Shaping a nanobody against a Stenotrophomonas peptidase domain

Our target is a Stenotrophomonas protein containing a peptidase S24/S26A/S26B/S26C domain. The site is a patch of strands and loops, where hydrophobic side chains lie among polar and charged ones.

Here is the target: MEAVSLGDCSAGERTGASVAYVSVKDDLNAPALEAGDVLLVDLGVTRWGYDGVYVVDINGEPVVRFVQDRGGGRLYVYCLSLMDQGQSLPCEAVSILAAAKAVTKTRRIA

And here is the starting nanobody, our binder: DVQLQESGGGLVQAGGSLRLSCAASGSDGPMWLMGWWRQAPGKEREFVARITIFGSPRLADSVKGRFTISIDSAENTLALQMNRLKPEDTAVYYCFAWDDDKYWGQGTQVTVSS

Co-folded model of the target and the binder:
Amino acid sequence: MEAVSLGDCSAGERTGASVAYVSVKDDLNAPALEAGDVLLVDLGVTRWGYDGVYVVDINGEPVVRFVQDRGGGRLYVYCLSLMDQGQSLPCEAVSILAAAKAVTKTRRIA
Amino acid sequence: DVQLQESGGGLVQAGGSLRLSCAASGSDGPMWLMGWWRQAPGKEREFVARITIFGSPRLADSVKGRFTISIDSAENTLALQMNRLKPEDTAVYYCFAWDDDKYWGQGTQVTVSS
């Protein structure tokens, strides 16, 4: 069931069920997300619904970012280790590819 | 491993059409996203279009209304229909795919003559 909220950022729209694992490839979101961590994501989430971690499309490139409500129909898209270098964008301008639901922290054993 | 093969490039008159294709092989499952980027001589590579596994397209503003992106999931083949081509569309067009890893094709030349 698509969530309907005309003209605001709330309630993500579901287009299908597809859960996937996305590897964290860098430390841009350290310490919350570190290289080697694995995110459980829902590829069916195509809109922001809550402050959290998403896979977003930046000029066609999928990347892992925090996305946070800034009020007034705007979202702040950032990397945790570079919080002051994020972008404030209208919610319709933020292309969401997936929402992260869980993270598995990976620890080197050899 | 995953390999991307582009085809369909060539020379076409302004106002004409071309259809690019990209076949993905060697993957264990479908790509979560596929798309097209392009690079003109002396310019940086730029986004053209992408489509998700659910058929959700996004196109760059410069090509909206002229280009259409589609995917044939049965054949794991990405297509870009390019209509009303302009000389500024001249570039090498690269296929891109994502399934947690990111993959790039070798590129196909599109030349639009005035």

We number each chain sequentially, without an antibody numbering scheme. Every structure is computed, and every outcome is an in silico forecast of binding, with nothing measured.

In the starting model, the binder's CDR1 lies against the target's Ala20, Val22, Leu43 and Leu97. CDR2 reaches Leu43, Gly44 and Asp57, while CDR3 spans from Ser23 and Lys25 to Glu61 and Pro62. The framework's Trp37 and Phe47 cover the target's Asn59 and Gly60. Mutations are always in the binder, and each candidate is built on the best design so far, the current lead.

We begin with R50P, R58Y and F96V. Both arginines form salt bridges with the target's Asp57, Arg50 also hydrogen-bonds to its Ser95, and Phe96 rests on its Pro62. This candidate scores far below the starting design, and the model cannot place it reliably. Losing both positive partners of Asp57 is a plausible cause, though proline could also distort the binder's backbone.

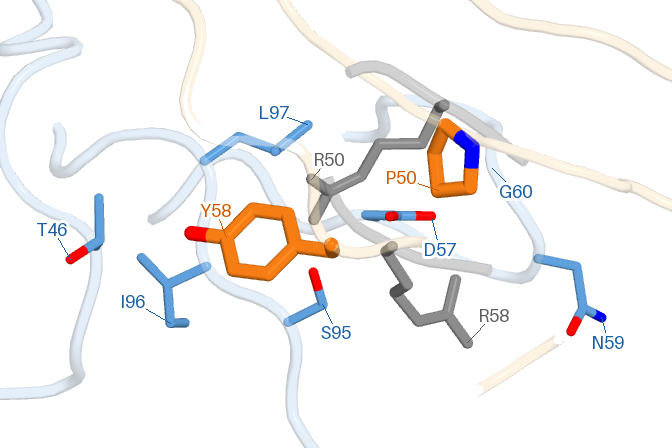
R58Y and R50P, laid onto the earlier pose near Asp57 and Ser95, with old side chains gray, new ones orange and target residues blue. These views use one predicted model apiece and draw its polar contacts as dashes; the discussion ignores those that don't recur across predictions.

Next come F54V and D100E. Phe54 covers the target's Gly16, Ser18, Leu43 and Gly44, while Asp100 touches its Val22, hydrogen-bonds to Ser23 and pairs with Lys25. The candidate underperforms in silico. Valine only grazes the Leu43 area, although the binder's Ile53 closes in, and glutamate keeps a hydrogen bond to Ser23 but loses the salt bridge. Either loss could matter.

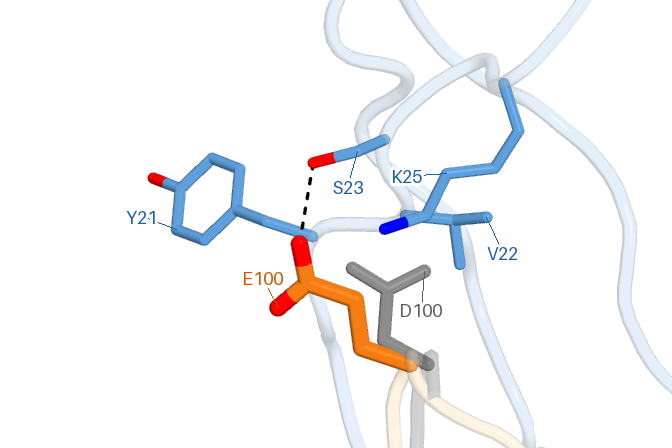
D100E beside the target's Val22, Ser23 and Lys25.

Now take L33E, in CDR1, where leucine sits against the target's Leu97. The result is predicted to bind far more weakly, with no trustworthy pose. A carboxylate here would probably have to shed water without finding a partner.

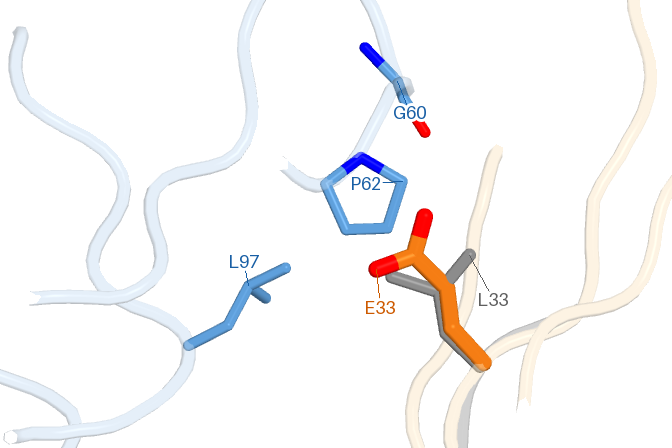
L33E, laid onto the earlier pose near the target's Gly60, Pro62 and Leu97.

T52A shortens a CDR2 threonine that just brushes the target's Leu97. It comes out ahead in the prediction and becomes the current lead. Alanine brushes Leu97 too, while the binder's Trp37 trades packing against the target's Asn59 for a hydrogen bond to its backbone. The local contacts do not explain the gain.

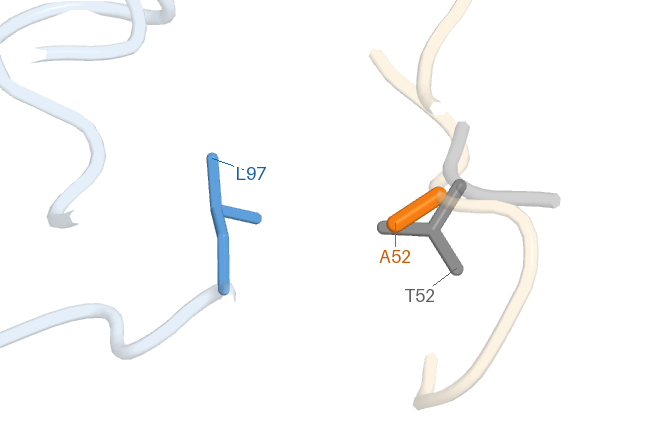
T52A next to the target's Leu97.

Staying in CDR2, we try A52H, I53D and G55R. The old residues lightly touch the target's Leu97, Leu43 and Thr46, respectively. Together these mutations are expected to hurt badly, and no dependable complex emerges. Added bulk, or charge beside the leucines, may be responsible.

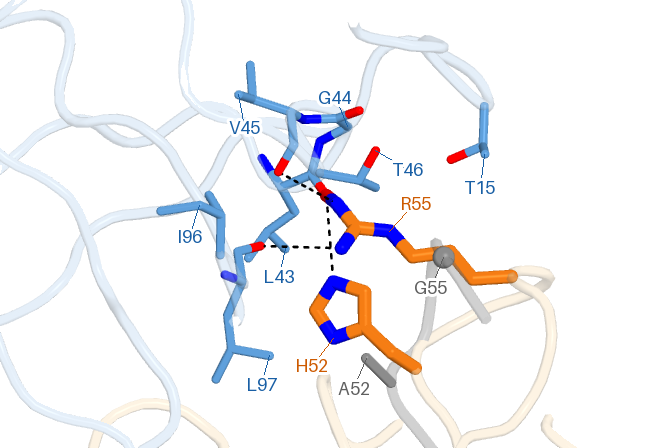
G55R and A52H near the target's Leu43, Thr46 and Leu97.

Over in CDR3 are W98G and D100T. In the current lead, Trp98 lies against the target's Val55 and Pro62, and Asp100 touches its Val22 and hydrogen-bonds to Ser23. The pair falls far behind in the prediction, leaving the pose uncertain. Removing the tryptophan ring likely uncovers a hydrophobic patch, but we cannot separate that from the threonine's effect.

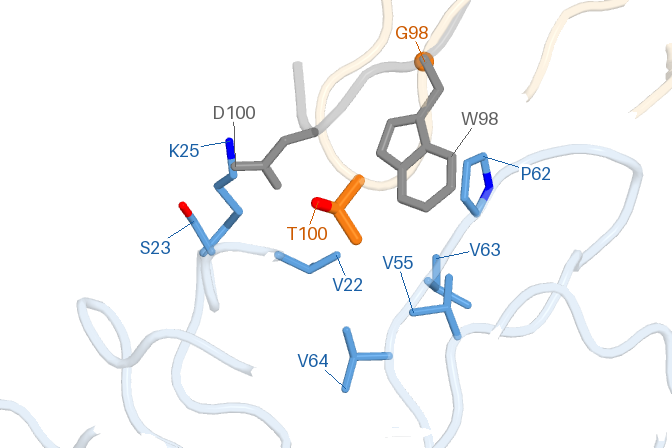
D100T and W98G, laid onto the earlier pose near the target's Ser23, Val55 and Pro62.

The next candidate combines W32F, A52T and F54L. Trp32 contacts the target's Ala20, Val22 and Leu43, Ala52 skims its Leu97, and Phe54 covers Ser18, Leu43 and Gly44. It scores below the current lead. Phe32 misses Val22, Thr52 still only skims Leu97, and Leu54 makes glancing contacts. Shrinking both aromatics may leave this surface too thinly covered.

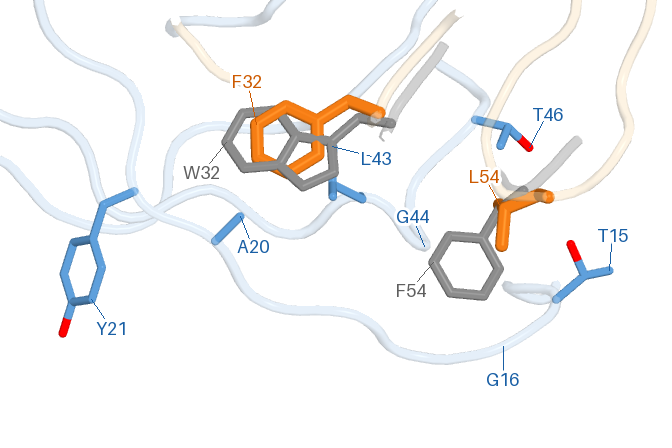
F54L and W32F around the target's Ala20, Leu43 and Gly44.

R58K, D100E and D101N alter the binder's partners for the target's Asp57, Ser23 and Lys25, respectively. They look conservative, yet the candidate underperforms by a wide margin in silico. Glu100 still hydrogen-bonds to Ser23, but Lys58 and Asn101 make no salt bridges, and Trp37 loses its hydrogen bond. The missing ion pairs are a likely cost. Notice that lysine keeps arginine's charge without keeping its interaction.

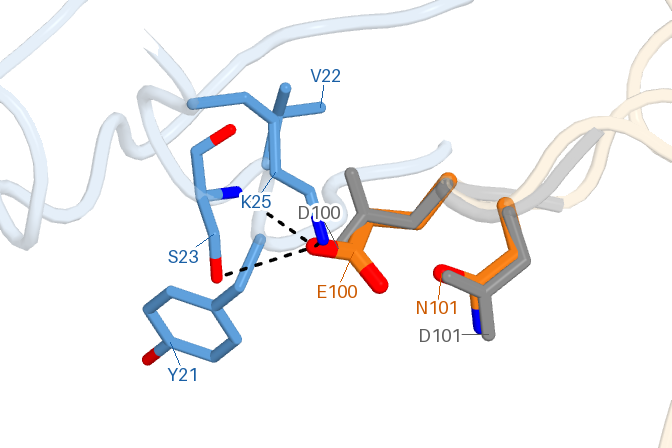
D100E and D101N beside the target's Ser23 and Lys25.

What about D100F alone, replacing the aspartate that hydrogen-bonds to the side chain and backbone of the target's Ser23? Predicted binding is much weaker, and the model finds no convincing placement. A phenyl ring cannot make those bonds and may be too bulky here.

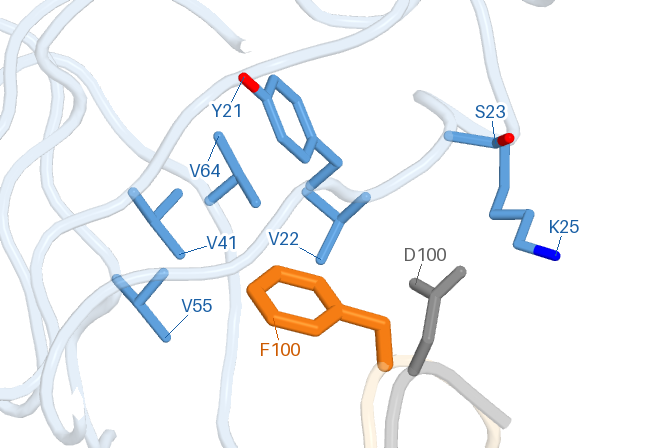
D100F near the target's Val22, Ser23 and Lys25.

We turn to L33M, G55K and D101A. Leu33 contacts the target's Leu97, Gly55 grazes its Thr46, and Asp101 pairs with its Lys25. This set scores far below the current lead. Methionine leaves Leu97 for Gly60 and Pro62, lysine lies along Thr46, Ile96 and Leu97, and alanine has no lasting contact. Trp37 again loses its hydrogen bond. The new packing apparently cannot make up for what is lost.

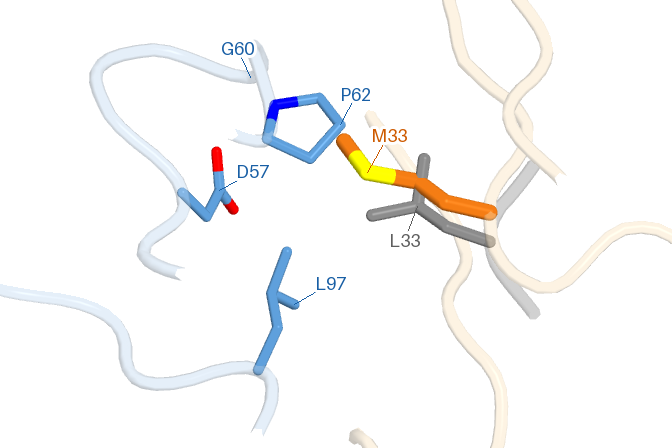
L33M among the target's Gly60, Pro62 and Leu97.

Then we have I53R and S56N in CDR2. Ile53 lightly touches the target's Leu43, and Ser56 has no persistent contact. The candidate outperforms the current lead in silico, so both mutations are carried forward. Arg53 brushes the target's Ala17 and Leu43, and Asn56 stays clear of it. Such light contacts tell us neither why the pair gains nor which mutation matters.

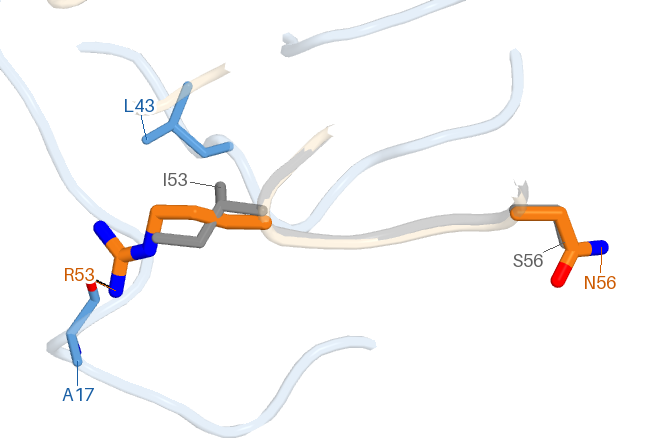
I53R and S56N, with the target's Ala17 and Leu43.

L33R returns us to the leucine facing the target's Leu97. It is expected to hurt severely, and gives no reliable pose. Since glutamate fared similarly, this hydrophobic spot seems to reject either charge.

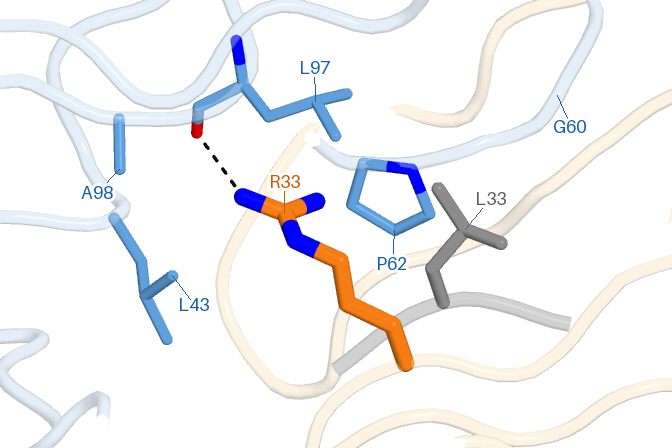
L33R near the target's Leu43, Pro62 and Leu97.

Now F54V appears by itself, removing the ring over the target's Ser18, Leu43 and Gly44. It comes out behind in the prediction. Valine merely skims Thr15, Leu43, Gly44 and Thr46. The binder's Leu33 and Trp98 gain packing, but its Lys102 loses a hydrogen bond to the backbone of the target's Pro62. This isolates a cost at position 54, where a broad ring probably covers the surface better.

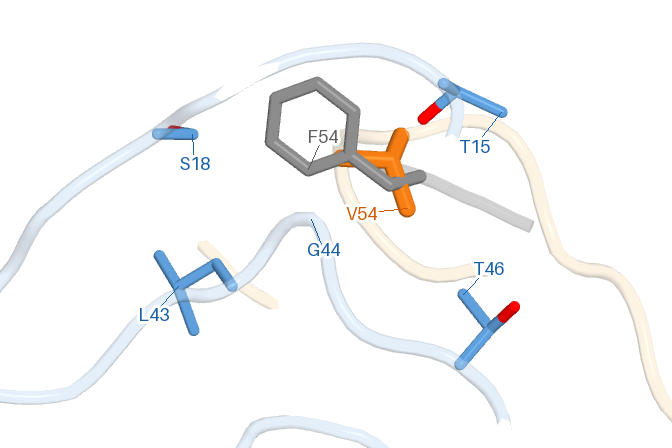
F54V near the target's Ser18, Leu43 and Gly44.

Consider W32F, A52T and D100S. Trp32 sits against the target's Ala20, Val22 and Leu43, Ala52 grazes its Leu97, and Asp100 touches Val22 and hydrogen-bonds to Ser23. This candidate is predicted to bind more tightly and becomes the current lead.

The pose shifts. Phe32 now nestles among the target's Val22, Leu43, Val55, Leu97 and Ala98, Thr52 meets Leu43 and Leu97, and Ser100 keeps a hydrogen bond to the Ser23 backbone. The binder's Arg53 gains a hydrogen bond to the Val19 backbone, Leu33 reaches Pro62 and Trp98 reaches Val22, though Lys102 loses its backbone bond. Smaller side chains at 32 and 100 may let the nanobody settle closer. Remember that W32F and A52T lost ground alongside F54L on an earlier lead, so context seems to matter, and no single mutation gets the credit.

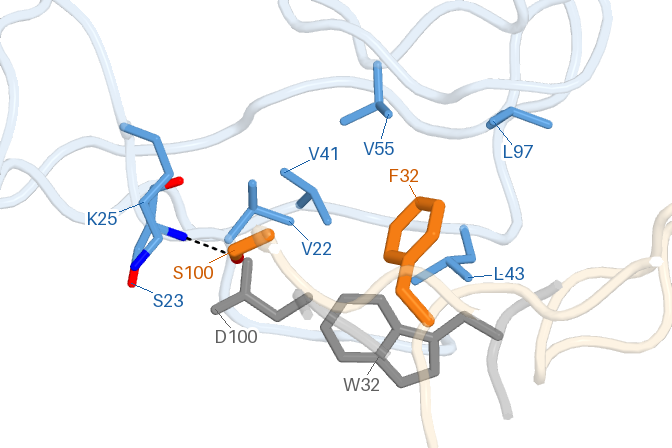
W32F and D100S with the target's Val22, Ser23, Leu43, Val55 and Leu97.

From there we try R58S, W98V and S100G. Arg58 pairs with the target's Asp57, Trp98 covers its Val22, Val55 and Pro62, and Ser100 bonds to Ser23. The score drops far below the current lead's, with no credible pose. Charge pairing and hydrophobic cover are stripped together, and either could explain it.

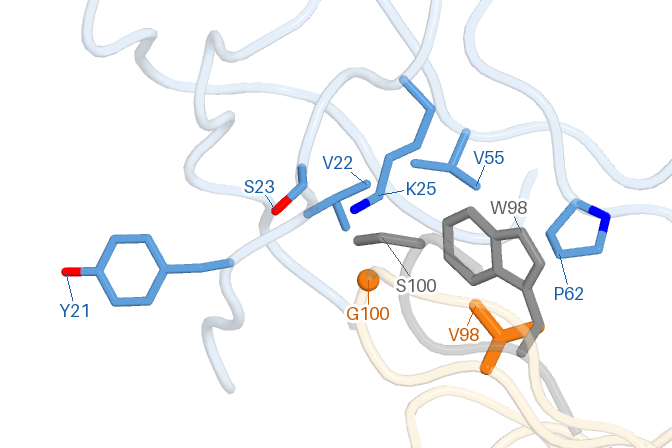
S100G and W98V near the target's Val22, Ser23, Val55 and Pro62.

L33F puts a ring where leucine now touches the target's Pro62 and Leu97. It underperforms heavily in silico. Phenylalanine keeps both neighbors and adds Gly60, so the contacts alone do not explain the drop. Perhaps this position needs leucine's shape as well as its hydrophobicity.

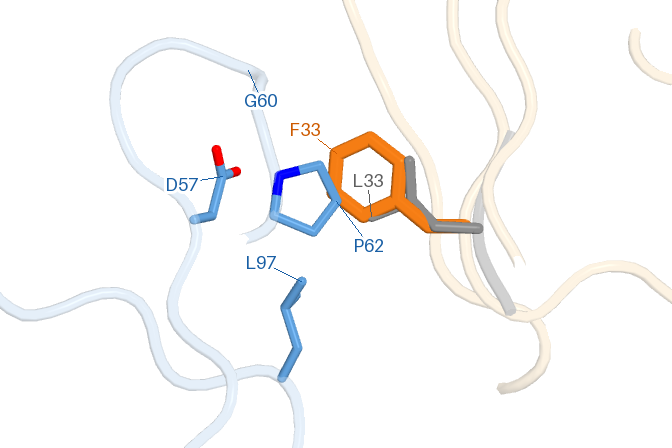
L33F among the target's Gly60, Pro62 and Leu97.

F96R replaces the ring resting on the target's Pro62. Binding is predicted to be far weaker. Arginine forms a salt bridge with the target's Glu61 but gives up Pro62, while the binder's Phe32 loses Ala98 and its Phe54 loses Gly44. The new ion pair seems a poor trade for that packing.

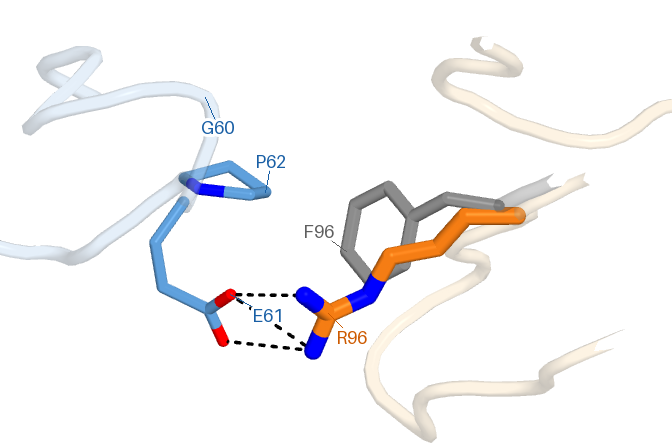
F96R beside the target's Gly60, Glu61 and Pro62.

The best design overall is therefore the lead produced by W32F, A52T and D100S. It differs from the start by W32F, I53R, S56N and D100S, with position 52 back at threonine. It scores far above the start, and its interface is confidently modelled.

Here is its sequence: DVQLQESGGGLVQAGGSLRLSCAASGSDGPMFLMGWWRQAPGKEREFVARITRFGNPRLADSVKGRFTISIDSAENTLALQMNRLKPEDTAVYYCFAWDSDKYWGQGTQVTVSS

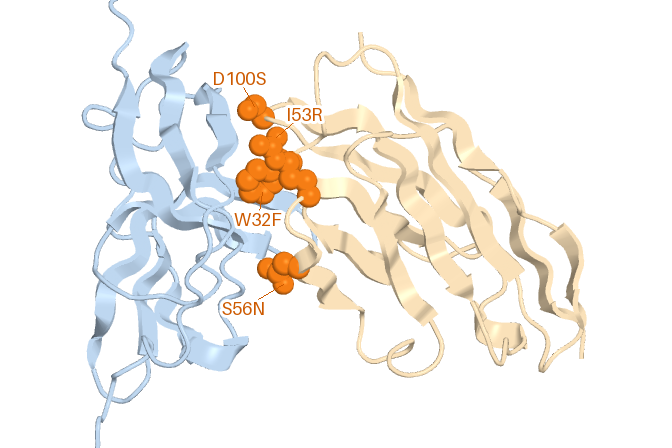
The final complex, with the target pale blue, the binder pale orange and side chains that differ from the start as orange spheres.

So what does this target want? The predictions favor fitted hydrophobic cover over its Val22, Leu43, Val55, Pro62 and Leu97. On the binder, that means leucine at 33 and phenylalanine at 54 and 96, each supported by single mutations. Phe32, Thr52 and Trp98 complete the cover, with Trp37 and Phe47 over the target's Gly60 loop, though none is shown individually to be the best choice.

Around that center, the predictions favor a small hydrogen-bonding residue at 100 for the target's Ser23, and Arg53 reaching its Val19 backbone. The best design also keeps Arg50 and Arg58 for the target's Asp57, Asp101 for Lys25 and Lys102 for Glu61, pairings altered only in combination or not at all. What the predictions would have us avoid is charge or a ring at 33, a ring at 100, smaller side chains at 54 or 98, and exchanging the packing at 96 for a salt bridge.